Q: The target is a bacterial polyketide cyclase/dehydrase: MASIHKEFVVDATPDAVWDVLSDYGAVHERLAPGFVTDTHLSSDTRTVTFSDGTIVHERLVDLDHEARRVAYTVVGGSLHPAHHHASMQALAEAGGRTRFVWHTDVLPDTLAAPIAEFVEQGSVVMRQALEGGMGTTTG

The starting nanobody, numbered sequentially along its chain, is: QWQLVESGGGLVQAGGSLRLSCTASGFTLSRYTNGWYRQTAGNEREWVAFITKQGNTRYADSVKGRFTISRDNAKNTVYLQMNSLKPEDTAVYYCAAINVKMASASWGQGTPVTVSS

This is the structural model for those sequences.
């Protein structure tokens, strides 16, 4: 089993970061603009369109407001992972900042290295968006 | 109709070089992350290198500096140049087209490489 762990500090409060994470259908606007170009939420599943045209269905597993943690799994479509589970969590950091934690568990574990690269790319966009460098949203 | 066909494997002496090729048919290889993997008997398949859609390359520590991954989009082919080969590089080498967003891959049938001392 491959577990991919990515974390980074965000210069925003945990509540501001959580407001973005918990808005499950707003990935393309609030969390990862440009990296994700569209999000459509239907029931518990968001359909995410990436900038390269790739479409992914992500089923919500848990939305824990107390822990500020959202968990989801990739489901459906023409391609289906053997196992995928992911979570994003907004933890308190010194100075009123947030430690953003993104875990991704996958099978087969042979795919861990290329998926970790994808997570790195997404993290750059997400940190920028969450810090309000775009000047678009207050949470 | 999706196919990945590896070639270029064989027997080579330690210190030698081989160039592996993987040609895709039925789909465009550059729409995916392309990877090279290897497997020895009784062990799990091990990541060797990948090249992203954007052309960024990454290597396992065990091959860094010796192996080079590259892609020719016009030929729908990805390559692994293997230099300074060691007996521990002996394995069946597999090509993969990887959808990193779906955590899924399509695999070739493999090409055996044997490095003799």
């Amino acid at each position: 089993m491959a577990s991919i762990h990515k974390e980074f500090v965000v210069d925003a409060t945990p509540d501001a970061v959580w407001d973005v994470l918990s808005d499950y259908g707003a990935v393309h606007e609030r969390l990862a603009p440009g990296f994700v170009t569209d999000t459509h939420l239907s029931s518990d599943t968001r359909t995410v369109t990436f900038s390269d045209g790739t479409i992914v269905h992500e089923r919500l597993v848990d939305l824990d407001h107390e822990a500020r943690r959202v968990a989801y799994t990739v489901v459906g479509g023409s391609l289906h992972p053997a196992h995928h589970h992911a979570s994003m969590q907004a933890l308190a950091e010194a100075g009123g900042r947030t430690r953003f934690v993104w875990h991704t568990d996958v099978l087969p574990d042979t795919l861990a290295a290329p998926i970790a690269e994808f997570v790195e790319q997404g993290s750059v966009v997400m940190r920028q968006a969450l810090e309000g460098g775009m000047g678009t949203t207050t949470g | 109709q999706w196919q990945l066909v590896e070639s270029g494997g064989g027997l080579v002496q330690a210190g030698g070089s081989l160039r592996l090729s993987c040609t895709a048919s039925g789909f465009t290889l550059s729409r995916y992350t392309n990877g090279w993997y290897r497997q020895t008997a009784g062990n799990e398949r091990e990541w060797v290198a990948f090249i992203t859609k954007q052309g960024n390359t990454r290597y396992a520590d065990s091959v860094k500096g010796r192996f080079t991954i590259s892609r020719d989009n016009a030929k729908n082919t990805v390559y692994l140049q293997m230099n300074s080969l060691k007996p521990e590089d002996t394995a069946v080498y597999y090509c993969a087209a990887i959808n990193v967003k779906m955590a899924s891959a399509s695999w070739g049938q493999g090409t055996p490489v044997t490095v003799s001392s």

A: All structures and binding effects here are computed predictions, with no experimental test behind them.

Q: With the start as the reference, the first step is Asn99Gly/Met102Gly in CDR3. Asn99 grazes target Thr54 and Leu79, while Met102 rests on target Val56 and Val74. What happens?

A: The modelled interface deteriorates sharply, and no reliable pose emerges. Two glycines may both remove packing and loosen the loop, but their effects can't be separated.

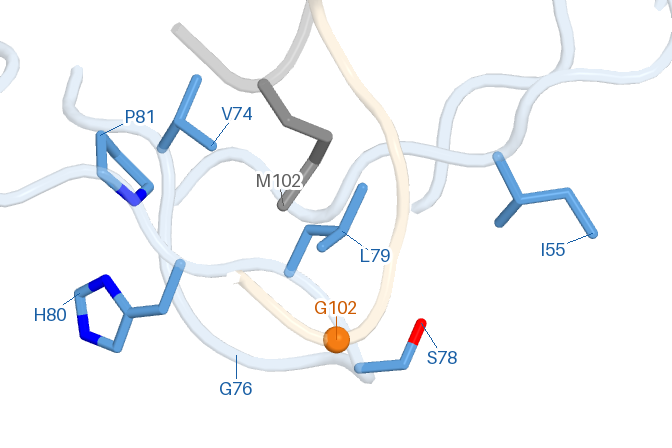
Met102Gly, overlaid on the reference pose near target Val74 and Leu79, with the old side chain gray, the new residue orange and the target blue. Each close-up shows one of several predicted models, with close polar atoms joined by dashes; the text goes by what most predictions agree on, which may be fewer bonds.

Q: And Lys53Ala/Lys101Trp? Both lysines, in CDR2 and CDR3 respectively, form salt bridges with target Asp52. Lys101 also lies against target Phe50, Thr54 and Phe118.

A: Predicted affinity is much lower, and the nanobody's placement is uncertain. Losing both positive charges beside Asp52 may contribute, as may tryptophan's bulk.

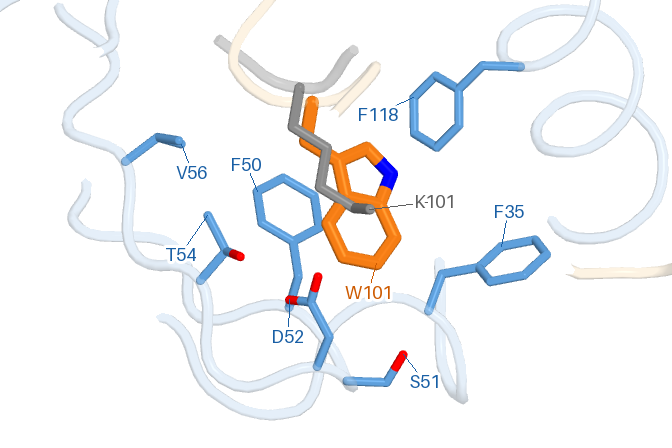
Lys101Trp beside target Phe50, Asp52 and Phe118.

Q: What about Asn56Asp/Ala103Leu? Asn56 in CDR2 brushes target Gln121, and Ala103 in CDR3 contacts target Val106.

A: It is a predicted loss. Asp56 brings negative charge near target Glu117. Leu103 reaches target Val74, Pro81, His84 and Ile115, but binder Val100 loses Ile115 and Met102 loses Val74. Repulsion, crowding or both could be responsible.

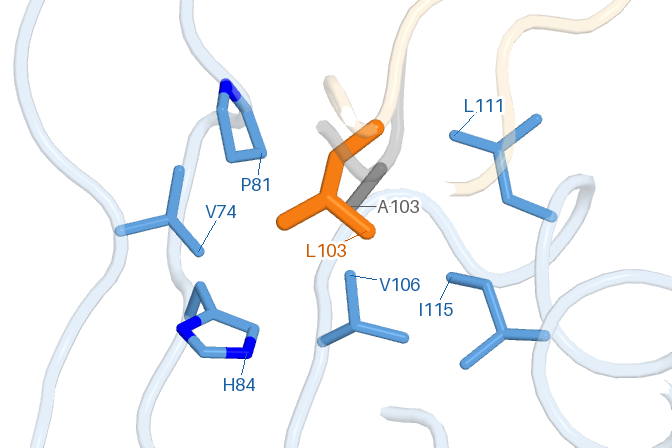
Ala103Leu among target Val74, Pro81, His84 and Ile115.

Q: How does Lys101Pro fare, replacing the lysine that pairs with target Asp52 and meets two target phenylalanines?

A: The modelled interface deteriorates, with no dependable pose. Proline lacks lysine's charge and reach, and may also distort the loop.

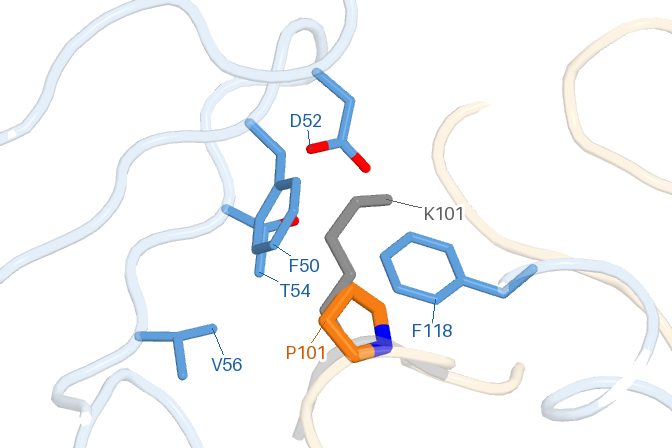
Lys101Pro near target Phe50, Asp52 and Phe118.

Q: The nanobody's own Phe50, in CDR2, covers target Ala113, Pro114 and Glu117. What does Phe50Leu do?

A: Predicted affinity is lower, and the new contacts are unclear. A broad aromatic ring may cover this helical surface better than leucine can.

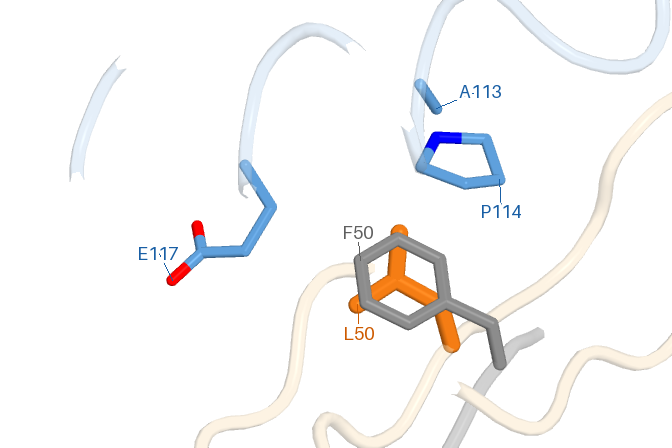
Binder Phe50Leu with target Ala113, Pro114 and Glu117.

Q: Next is Arg58Tyr/Ser104Val. Arg58 in CDR2 makes a salt bridge to target Glu117, and Ser104 in CDR3 lightly touches target Leu79 and Leu111.

A: A large predicted loss follows, without a trustworthy pose. Losing the salt bridge is a plausible cause, though valine could also be at fault.

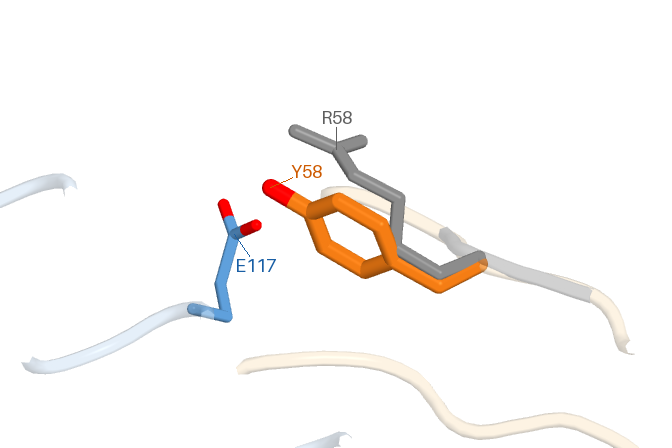
Arg58Tyr, overlaid on the reference pose beside target Glu117.

Q: What of Lys53His/Val100Leu? Lys53 pairs with target Asp52, and Val100 in CDR3 nestles against target Pro114, Ile115 and Phe118.

A: The modelled interface deteriorates greatly, and the pose is unresolved. Leucine may be too large for valine's niche, but neither substitution is isolated.

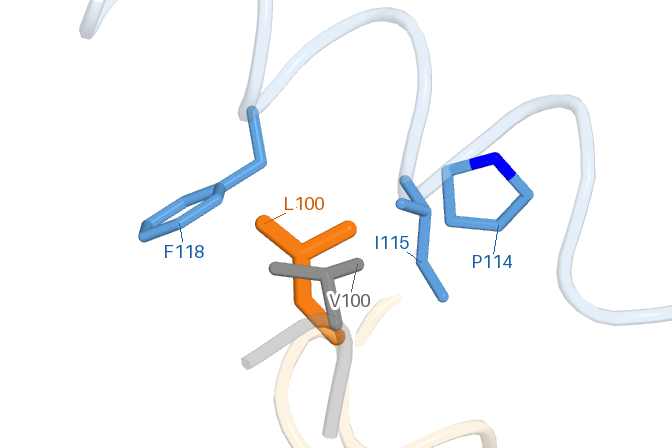
Val100Leu with target Pro114, Ile115 and Phe118.

Q: And Lys53Ile/Ala105Leu? Lys53 has that bridge to target Asp52, while Ala105 in CDR3 only just reaches target Leu111.

A: Predicted affinity is much higher, and this variant becomes the reference. Ile53 keeps only a faint contact with Asp52. Leu105 sits against target Thr110 and Leu111, and binder Trp107 now meets Thr110, although binder Ile98 loses Leu111. Added hydrophobic packing on the helix may outweigh the lost bridge, but the credit belongs to the pair.

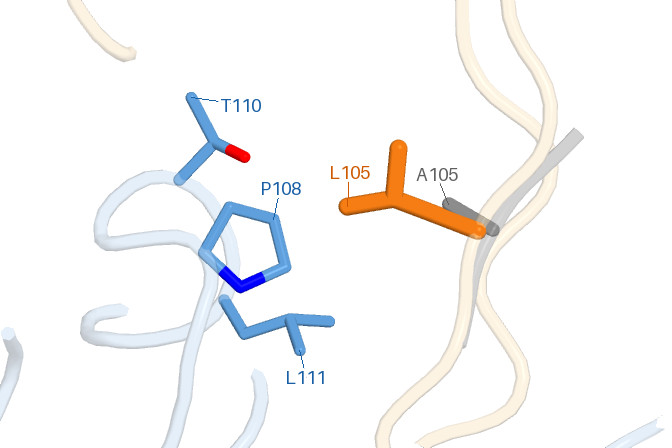
Ala105Leu beside target Pro108, Thr110 and Leu111.

Q: What does Asn99Thr/Lys101Ile do from there? Asn99 skims target Thr54, and Lys101 still engages target Phe50, Asp52, Thr54 and Phe118.

A: It brings a large predicted loss and no credible pose. Isoleucine cannot form the bridge to Asp52, which may matter, though threonine's share is unknown.

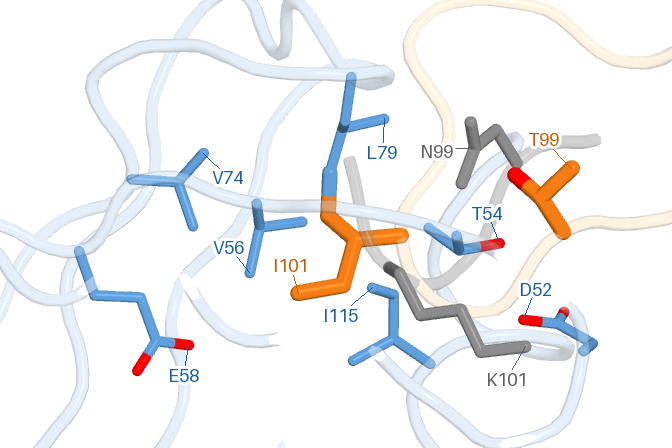
Asn99Thr/Lys101Ile near target Asp52, Thr54 and Leu79.

Q: In this reference, Ser104 makes only glancing contact with target Leu111. What about Ser104Thr?

A: The modelled interface improves, so Thr104 joins Ile53 and Leu105 in the reference. Threonine rests against target His80, and its extra methyl group probably helps fill the space beside that loop.

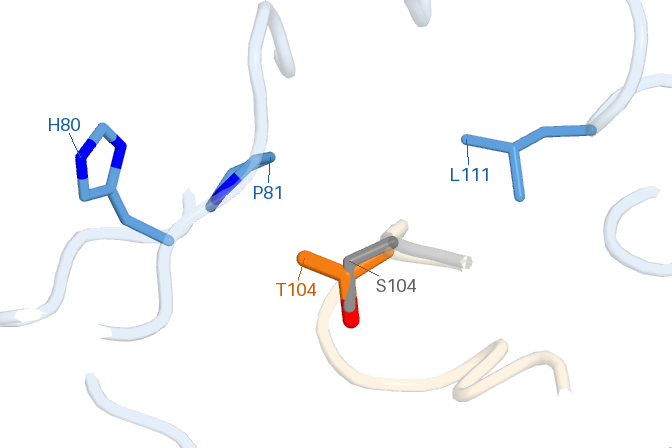
Ser104Thr with target His80, Pro81 and Leu111.

Q: How about Lys101Pro/Ala103Val? Lys101 holds its bridge and packing, while Ala103 now sits loosely among target Pro81, His84, Val106, Leu107, Leu111 and Ile115.

A: Predicted affinity is far lower, with no reliable placement. Proline alone is already unfavorable in the starting design, so it probably contributes here; valine's effect is unclear.

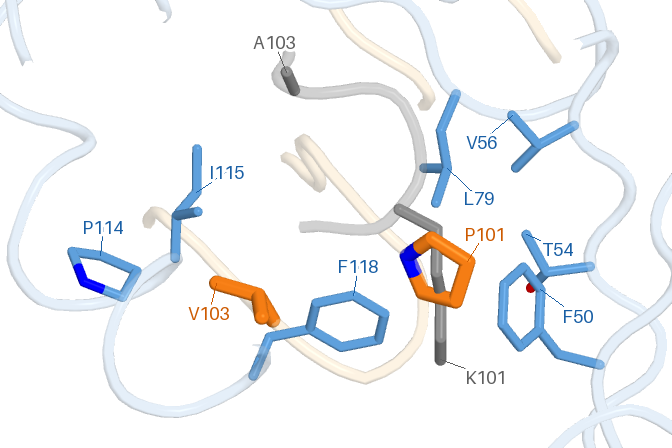
Lys101Pro/Ala103Val near target Phe50, Ile115 and Phe118.

Q: And Lys101Leu, at the same position against target Phe50, Thr54, Phe118 and Asp52?

A: The predicted loss is large. Leucine keeps the first three contacts, but the salt bridge disappears and binder Val100 loses target Ile115. This suggests that packing alone is insufficient here, consistent with the losses in every variant that removes this charge.

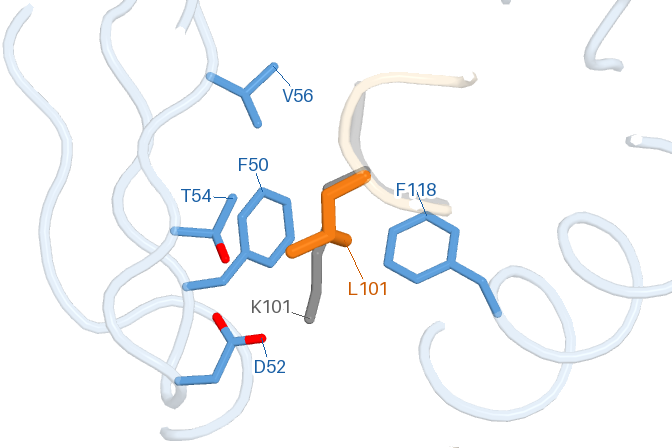
Lys101Leu among target Phe50, Asp52, Thr54 and Phe118.

Q: Val100 fits against target Pro114, Ile115 and Phe118. What happens with Val100Thr?

A: Predicted affinity is essentially unchanged, and the reference keeps valine. Threonine holds the same contacts, while binder Ile53 settles against target Asp52. The similar branched shape probably explains why a hydroxyl is tolerated.

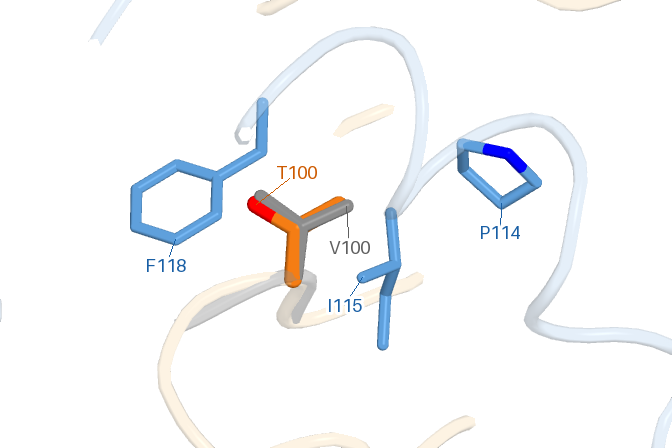
Val100Thr with target Pro114, Ile115 and Phe118.

Q: Leu105 currently leans on target Leu111. How does Leu105Phe compare?

A: The modelled interface deteriorates sharply. Yet phenylalanine contacts target Pro108, Thr110 and Leu111, and binder Ala103 gains target Pro81. These contacts don't explain the loss, though the rigid ring might fit with strain.

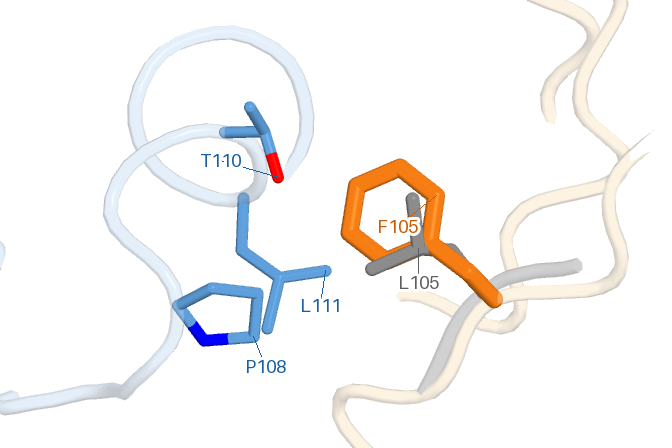
Leu105Phe beside target Pro108, Thr110 and Leu111.

Q: Ile98 in CDR3 touches target Pro114. What does Ile98Trp do?

A: Predicted affinity is much lower, and the pose is uncertain. Tryptophan may simply be too bulky to sit this close to the helix.

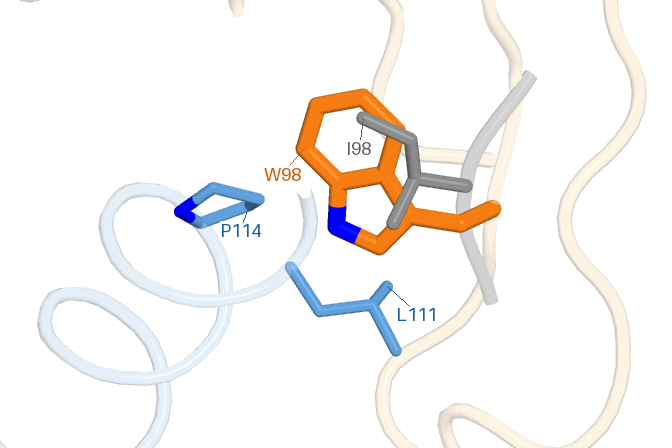
Ile98Trp, overlaid on the reference pose near target Leu111 and Pro114.

Q: What about Thr104Leu, where threonine rests on target His80?

A: That is a large predicted loss, with no dependable pose. The site may not accommodate a longer, wholly nonpolar side chain.

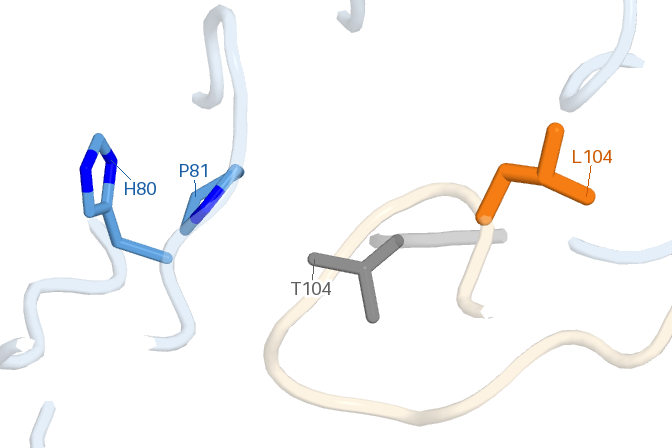
Thr104Leu, overlaid on the reference pose beside target His80 and Pro81.

Q: And Thr104Asn, at that same contact with target His80?

A: The modelled interface deteriorates, so threonine stays. Asparagine forms a hydrogen bond to the His80 backbone, and binder Met102 gains target Leu79. These additions apparently fail to make up for threonine's compact packing.

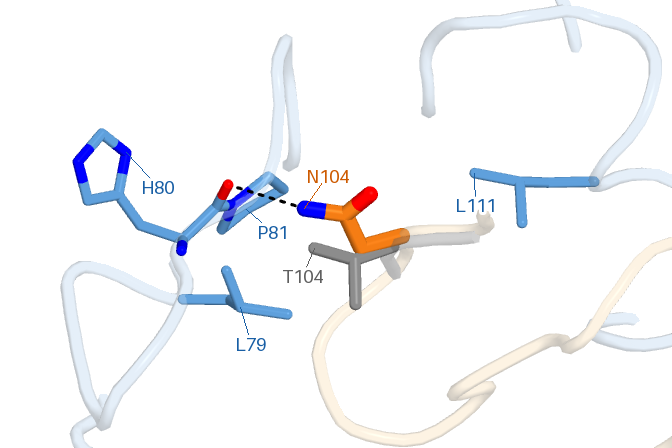
Thr104Asn with target Leu79, His80 and Pro81.

Q: Met102 lies across target Val56 and Val74. What does Met102Leu give?

A: Predicted affinity stays about level, and methionine is retained. Leucine keeps Val56 and trades Val74 for target Leu79, so one hydrophobic contact seems to stand in for another.

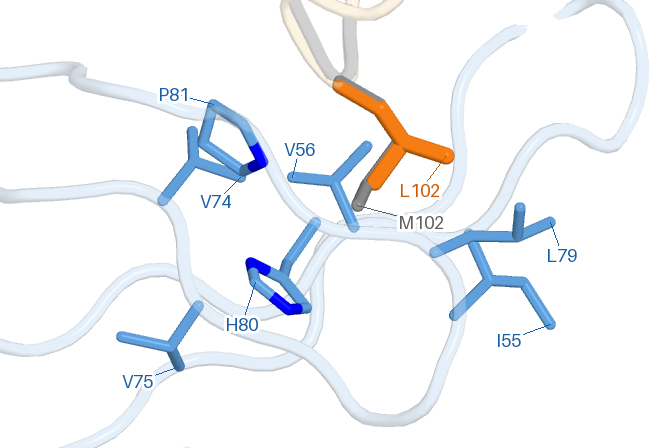
Met102Leu among target Val56, Val74 and Leu79.

Q: Which design ranks highest overall?

A: The one carrying Lys53Ile/Ser104Thr/Ala105Leu, which shows a large predicted gain over the start and a confidently modelled interface: QWQLVESGGGLVQAGGSLRLSCTASGFTLSRYTNGWYRQTAGNEREWVAFITIQGNTRYADSVKGRFTISRDNAKNTVYLQMNSLKPEDTAVYYCAAINVKMATLSWGQGTPVTVSS

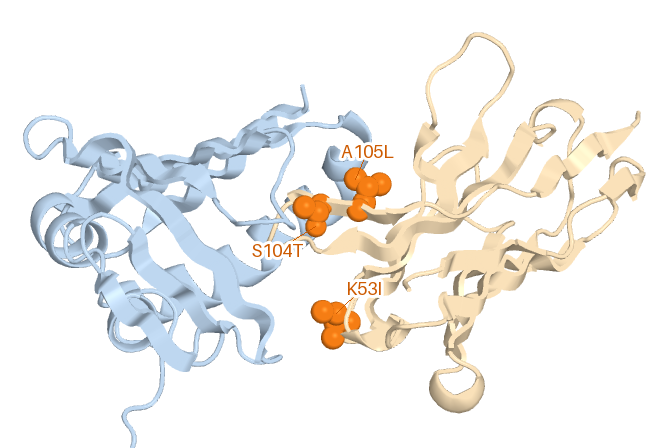
The whole final complex, with the target pale blue, the binder pale orange and the side chains that differ from the start as orange spheres.

Q: What does this target want from a binder?

A: The predictions favor closely fitted hydrophobic packing, supported by positive charge opposite the target's acidic residues. Binder Lys101 supplies both, reaching Asp52 while lying against two target phenylalanines. Binder Arg58 pairs with target Glu117, though its contribution is never isolated.

Along the target helix from Thr110 to Phe118, the favored binder residues are aromatic Phe50, aliphatic Ile98 and Leu105, and a small branched valine or threonine at 100, backed by framework Tyr37, Trp47 and Trp107. Binder position 102 accepts methionine or leucine against target Val56, and threonine is the best residue tried at 104, beside target His80. Isoleucine at 53 is supported only in combination with Leu105.

The predictions argue against removing the charge at binder position 101, replacing the ring at 50 with leucine, or enlarging 98, 104 and 105 beyond their favored residues. Paired substitutions also cast doubt on glycines in CDR3 and on an acid near target Glu117. Extra contacts alone do not ensure higher predicted affinity.